Mutating a minibinder against an Alcanivorax FMN-binding protein

The binder covers a patch of strands, adjoining loops and part of a helix on an FMN-binding protein from Alcanivorax. This surface mixes aromatic and other nonpolar side chains with several arginines and an aspartate. All structures and binding effects described here are computed, and none has been measured.

Target sequence: MLIRMFVKPAGWAMLTLLCCLSARVQAEDVYLSVPDYLAEQYPSVPSPAMLWLDDAQRKTAETLSGEDPGFRQRYWLADDKSSWVINVIGRDHPITLGISVKDGKIAALRVLIYRESRGWEVRHPFFTRQFDQAALEQGKLDRRIDNITGATLSVNALQRAAKLALWLDSQLPQ

Starting binder, 65 residues: QPPTIPQLIRNIRYYQQEVDELEQELREAEQSGDEAMAASIREFIREAKALRQKNRRLLAAALAQ

Predicted structure:
């Protein structure tokens, strides 16, 4: 039986298409885990705490971030420094940020998870250090953040996340 | 401005959703043996239940008017 019958693997083509479709669904880059971010911020990582938002606070948080803030925000607080894990939409998907605030000013801002194919340049310290010591004044950052060509939506998203973190810190009990 | 009756009803529903989510996180923390996290989550559940009860009492008072 030497007849080369090219049996068409129709089932293989369907499986290949399904695999390709599945591969397109989840493209994310984890640059830094939340536990590792917190270990950078604190010599001893505090237990988490919860900020419960009332109706007025939710309205303000949504205005600052462009996102639904939900009813609660988890944070870590030690040595008068608060740390927040904030999601904001860049183009189509959430960017996950670790943001720490001390004395009403940004002490650190790190991109933790990036879920888009463009704009990943915002993770570089050359860009993120522009947020160092920024404060919130009348709903705006007290400094200009220089753009990155081809990453404008992600740059704007990081600015919204920075404003939200600064404002959330201001809502903590004295 | 005090919450309206529709707002109070919505808040009770959302705090119930928060309790349900936190109870799932608690089960995961207990299964992994993370007792420090589990203790924190139990406190968050108590807080959520207290907020739900506060809104239930406000709703009862508003309906009695």
């Amino acid at each position: 039986m030497l007849i080369r019958m090219f049996v068409k693997p129709a089932g293989w083509a369907m499986l290949t298409l399904l695999c390709c479709l599945s591969a397109r669904v989840q493209a994310e880059d984890v640059y830094l885990s939340v536990p590792d971010y917190l270990a950078e911020q604190y010599p001893s990582v505090p237990s988490p705490a919860m900020l419960w938002l009332d109706d007025a606070q939710r309205k303000t948080a949504e205005t600052l971030s462009g996102e639904d803030p939900g009813f609660r925000q988890r944070y870590w607080l030690a040595d008068d420094k608060s740390s927040w894990v904030i999601n904001v939409i860049g183009r189509d998907h959430p960017i996950t940020l670790g943001i720490s605030v001390k004395d009403g000013k940004i002490a650190a801002l790190r991109v933790l998870i990036y879920r888009e194919s463009r704009g990943w340049e915002v993770r570089h310290p050359f860009f993120t250090r522009q947020f160092d010591q920024a404060a919130l004044e009348q709903g705006k950052l007290d400094r200009r953040i220089d753009n990155i060509t081809g990453a404008t939506l992600s740059v704007n998203a990081l600015q919204r996340a920075a404003k939200l973190a600064l404002w959330l810190d201001s809502q903590l009990p004295q | 401005q005090p919450p309206t009756i529709p707002q109070l009803i919505r808040n009770i529903r959302y705090y119930q959703q928060e309790v349900d989510e936190l109870e799932q996180e608690l089960r995961e923390a207990e299964q992994s043996g993370d007792e420090a996290m589990a203790a924190s989550i139990r406190e968050f559940i108590r807080e959520a239940k207290a907020l739900r009860q506060k809104n239930r009492r406000l709703l009862a008072a508003a309906l009695a008017q």

The binder's first helix faces the target's Trp52, Asp55, Arg58, Phe71, Arg72 and Arg74. Its second helix lies over the target's Pro48, Ala49, Met50 and Trp52. Each trial makes a mutation in the best design so far, called the template, and is compared with it.

Introducing E47L is predicted to lower binding sharply. The binder's Glu47, in the second helix, rests against the target's Trp52 and hydrogen bonds to it. With leucine there, no reliable bound arrangement emerges. A leucine side chain can cover an aromatic ring but cannot form a hydrogen bond, so the polar contact probably matters.

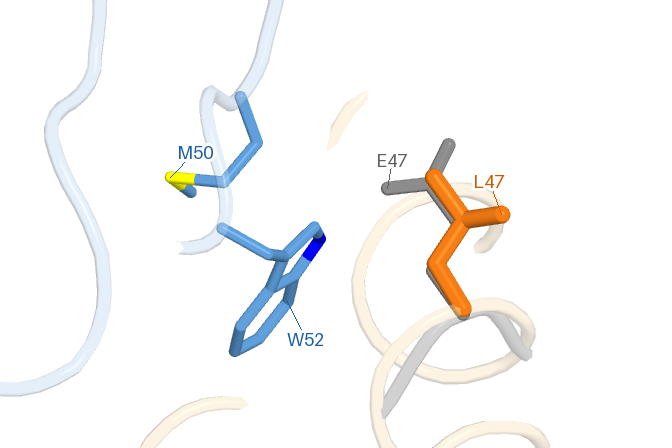
E47L laid onto the template's pose, with the old side chain in gray, the new one in orange and the target's Met50 and Trp52 in blue. Only one of the repeated predictions is pictured each time, with dashes for its possible hydrogen bonds; some don't hold up in repeat predictions, and the text doesn't count them.

The binder bearing M37E outperforms the template in the prediction. Its Met37, in the second helix, sat against the target's Pro48, whereas the glutamate forms a salt bridge with the target's Arg74. Elsewhere, binder Glu18 gains contact with target Phe71, binder Glu25 pairs with target Arg72, and binder Arg10 is no longer near the like-charged target Arg58, though binder Tyr15 loses its aromatic contacts. An added acid plausibly suits this arginine-rich area. M37E is carried forward.

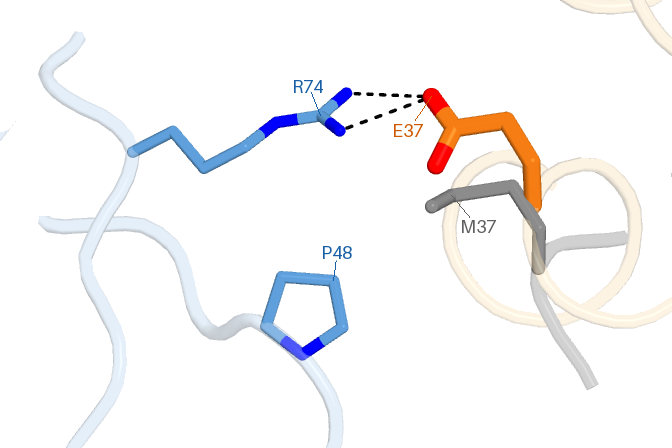
M37E with the target's Pro48 and Arg74.

In the S40F variant, the modelled interaction is greatly weakened. The binder's Ser40 fits against Pro48 in a target loop, and with phenylalanine the binder cannot be placed with confidence. The likely reason is that the second helix passes too close to the loop to admit a large ring.

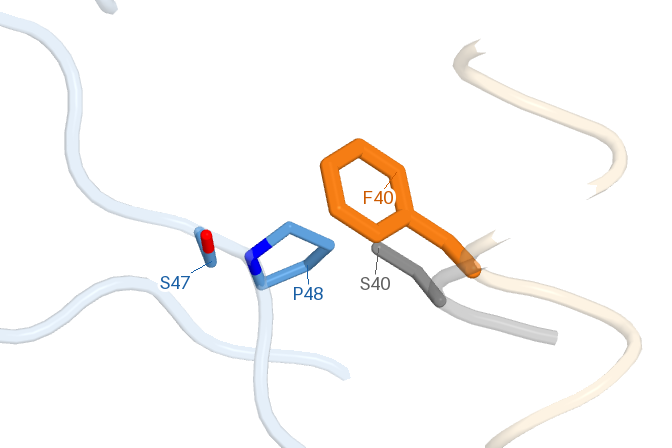
S40F with the target's Ser47 and Pro48.

For E18Y, the computed verdict is a badly impaired binder. Glu18, in the binder's first helix, lies against the target's Trp52 and Phe71 while forming a salt bridge with its Arg72. The tyrosine variant yields no convincing complex. Tyrosine removes the charge and adds bulk, and either could be responsible.

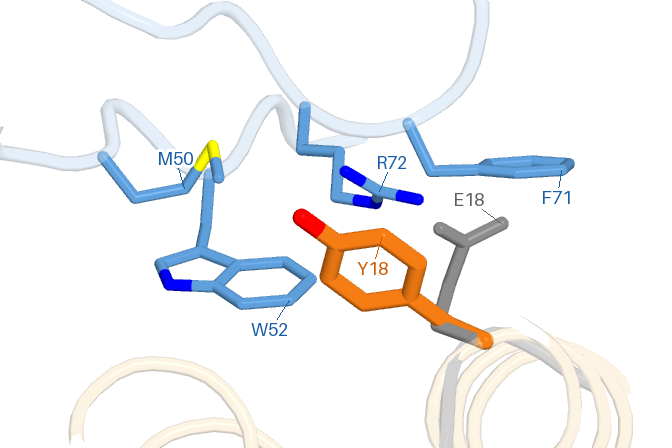
E18Y laid onto the template's pose, with the target's Met50, Trp52, Phe71 and Arg72.

Introducing F44W is expected to leave binding about the same. The binder's Phe44 covers the target's Pro48, Ala49 and Met50. Tryptophan keeps those contacts and also reaches the target's Arg74, but binder Ser40 loses touch with Pro48. The gain and the loss may cancel, and the template keeps phenylalanine.

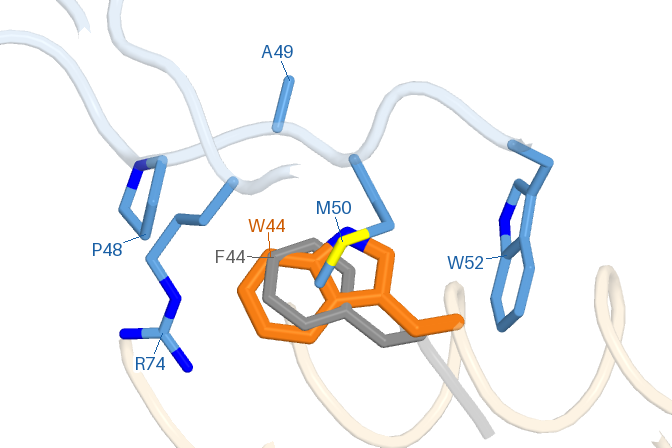
F44W with the target's Pro48, Ala49, Met50, Trp52 and Arg74.

The binder bearing E47Q is predicted to outperform the template. Glutamine lies against the target's Trp52 and hydrogen bonds to it, just as glutamate did, so the contacts alone do not explain the gain. One possibility is that a neutral amide costs less to withdraw from water than a charged carboxylate of similar shape. The template becomes M37E+E47Q.

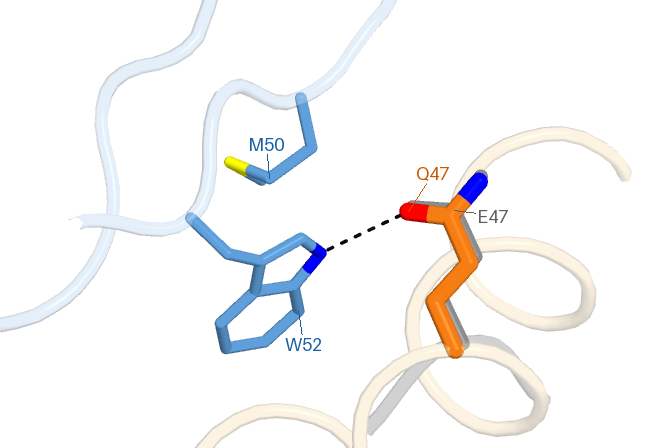
E47Q with the target's Met50 and Trp52.

In the E25R variant, the computed interaction is much weaker. The binder's Glu25, in the first helix, forms a salt bridge with the target's Arg72, and after the charge reversal no dependable binding mode is found. The mutation removes a pairing and puts a positive charge near the target's arginines, which probably repel it.

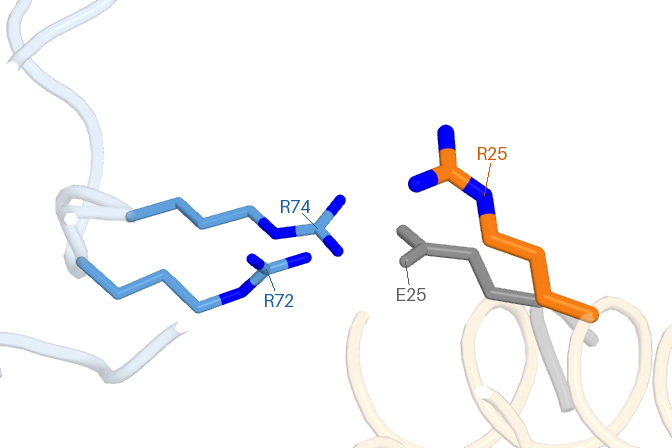
E25R with the target's Arg72 and Arg74.

For Q47R, the predicted verdict is a severely impaired binder. The template's Gln47 both touches and hydrogen bonds to the target's Trp52, while the arginine variant has no well-defined position on the target. Arginine is longer, positively charged and unable to accept a hydrogen bond with its side chain, so polarity alone seems insufficient here.

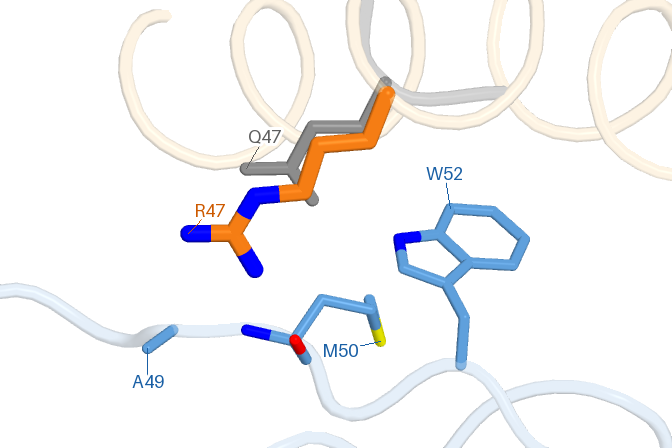
Q47R laid onto the template's pose, with the target's Ala49, Met50 and Trp52.

Introducing F44L is predicted to lower binding a great deal. The ring of binder Phe44 spans the target's Pro48, Ala49 and Met50, and with leucine the complex becomes uncertain. Since tryptophan is tolerated, this spot appears to need a broad aromatic face that a smaller, branched side chain cannot supply.

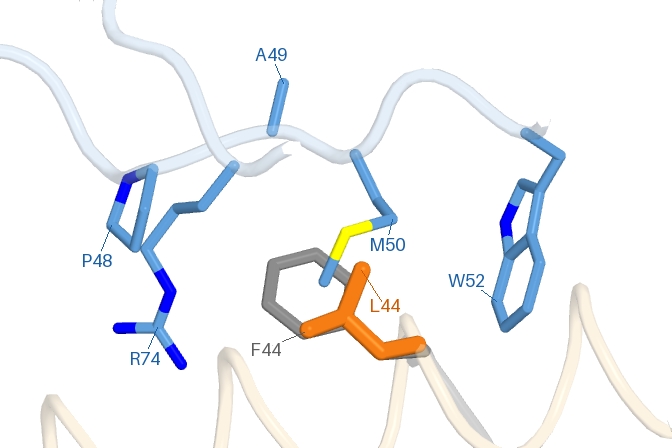
F44L laid onto the template's pose, with the target's Pro48, Ala49, Met50, Trp52 and Arg74.

The binder bearing Y14G far outperforms the template in the model. Tyr14, in the binder's first helix, leaned on the target's Phe71, which glycine only grazes. However, binder Asn11 now hydrogen bonds to Asp55 and Arg58 on the target's helix, although binder Arg10 again comes near the positive Arg58. Removing the ring may let the helices approach closely enough for these bonds, outweighing both the lost packing and glycine's usual cost to helix stability. The template becomes Y14G+M37E+E47Q.

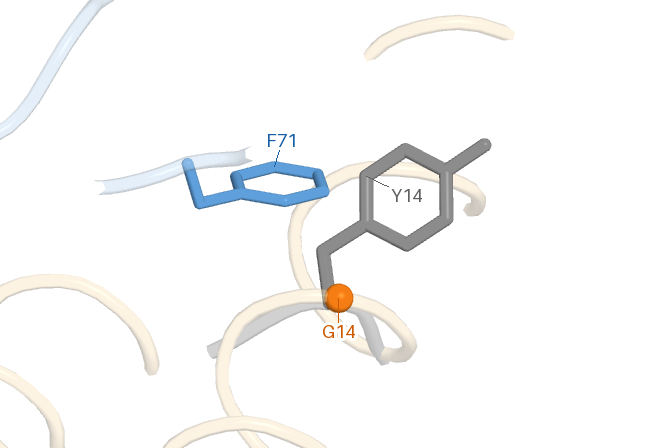
Y14G with the target's Phe71.

In the E25P variant, the predicted interaction is greatly weakened. Proline gives up the salt bridge to the target's Arg72 and makes no lasting contact of its own. Binder Glu21 also loses its bridge to Arg72, and binder Leu22 comes away from the target's Trp52 and Arg72. Proline lacks the backbone hydrogen that a helix relies on, so distortion of the first helix could explain the wider damage.

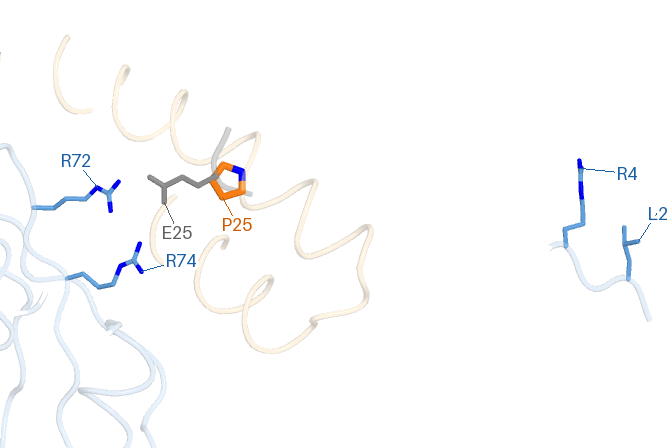
E25P with the target's Leu2, Arg4, Arg72 and Arg74.

For Q47S, the modelled verdict is an impaired binder. Serine still touches the target's Trp52, but the hydrogen bond made by glutamine is gone, presumably because serine is too short. Taken together, the variants at this position suggest a need for a hydrogen bond acceptor with the reach of glutamine or glutamate.

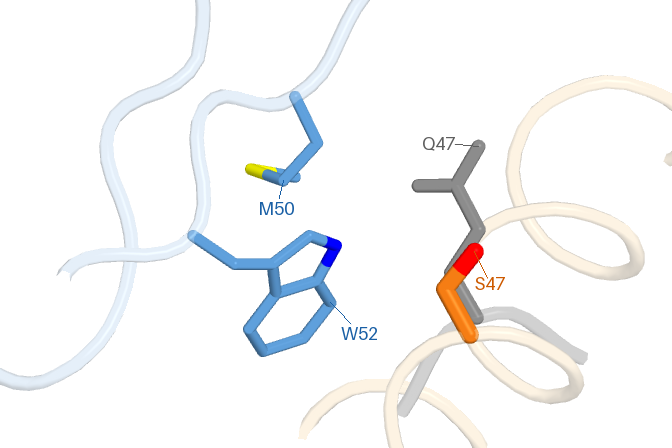
Q47S with the target's Met50 and Trp52.

Introducing Y15W is expected to lower binding. In the current template, the binder's Tyr15 sits against the target's Trp52 and Phe71, and tryptophan keeps both contacts. What disappears is the contact between binder Leu22 and target Trp52. The larger ring may shift the first helix enough to loosen the fit two turns away.

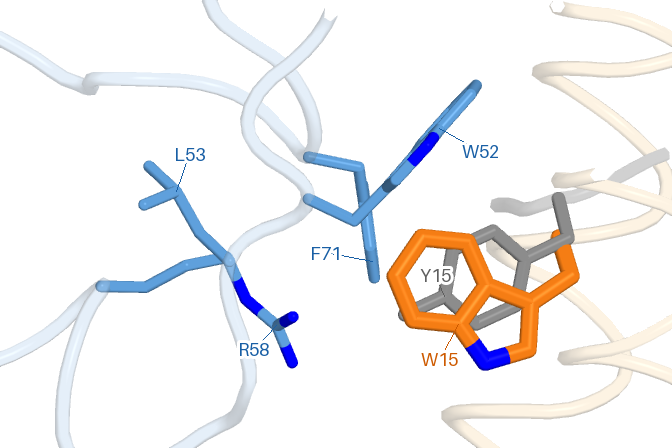
Y15W with the target's Trp52, Leu53, Arg58 and Phe71.

The binder bearing E25I underperforms the template in the prediction. Isoleucine cannot replace the salt bridge to the target's Arg72 and finds no stable partner. The second helix is affected too, as binder Glu37 parts from target Arg74 and binder Ser40 from target Pro48. An acid at position 25 may help seat this end of the binder.

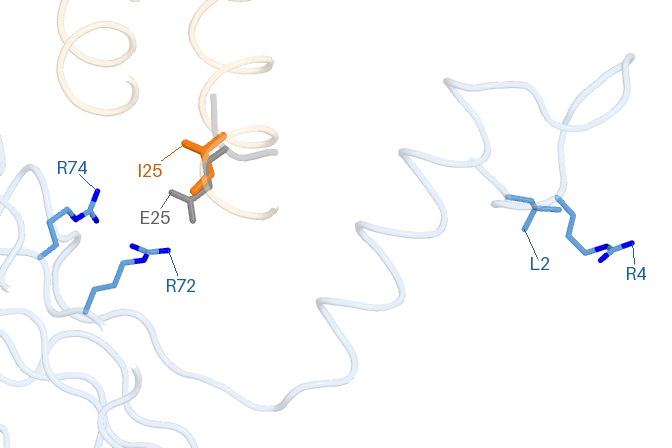
E25I with the target's Leu2, Arg4, Arg72 and Arg74.

In the E21Q variant, the computed interaction is preserved. The binder's Glu21, in the first helix, forms a salt bridge with the target's Arg72, which glutamine only brushes. Binder Glu18 and Glu25 also pair with that arginine, probably making this bridge dispensable. The template stays as it is.

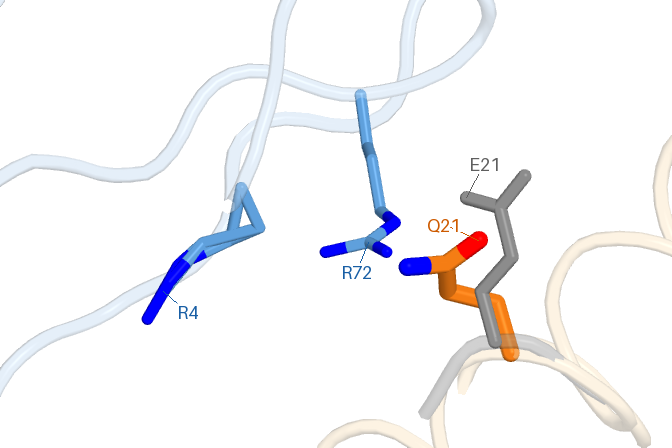
E21Q with the target's Arg4 and Arg72.

For E21I, the predicted verdict is a roughly equivalent binder. Isoleucine likewise makes little contact with the target's Arg72, and here binder Glu25 loses its bridge to that residue as well. Position 21 therefore looks tolerant, and the cost of mutating Glu25 may involve more than its salt bridge. The mutation is not carried forward.

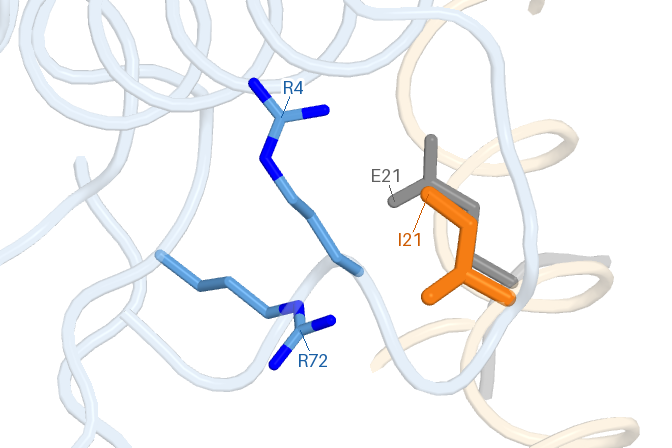
E21I with the target's Arg4 and Arg72.

The best design overall is Y14G+M37E+E47Q. It is predicted to bind far better than the starting binder, and its interface is modelled with confidence.

Final sequence: QPPTIPQLIRNIRGYQQEVDELEQELREAEQSGDEAEAASIREFIRQAKALRQKNRRLLAAALAQ

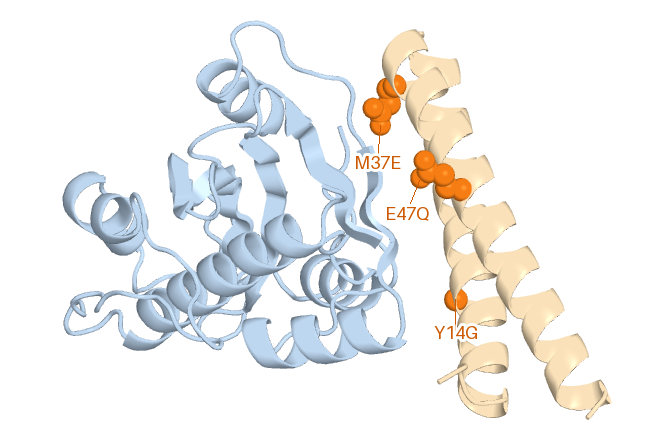
The whole final complex, with the target in pale blue, the binder in pale orange and the changes Y14G+M37E+E47Q as orange spheres.

For this target, the predictions favor a binder that surrounds Trp52, here with its own Tyr15, Glu18, Leu22, Gln47, Ala48 and Leu51. Binder position 47 does best with a neutral amide long enough to hydrogen bond to that tryptophan, and position 44 needs an aromatic ring over the target's Pro48 to Met50. Glutamates at binder positions 18, 25 and 37 suit the target's Arg72 and Arg74, while position 21 can do without its charge. Glycine is favored over tyrosine at position 14, apparently because it lets binder Asn11 reach the target's Asp55 and Arg58. Within the binder, the predictions argue against extra bulk at 15, 18 or 40, arginine at 25 or 47, leucine at 44 or 47, serine at 47, and proline or isoleucine at 25.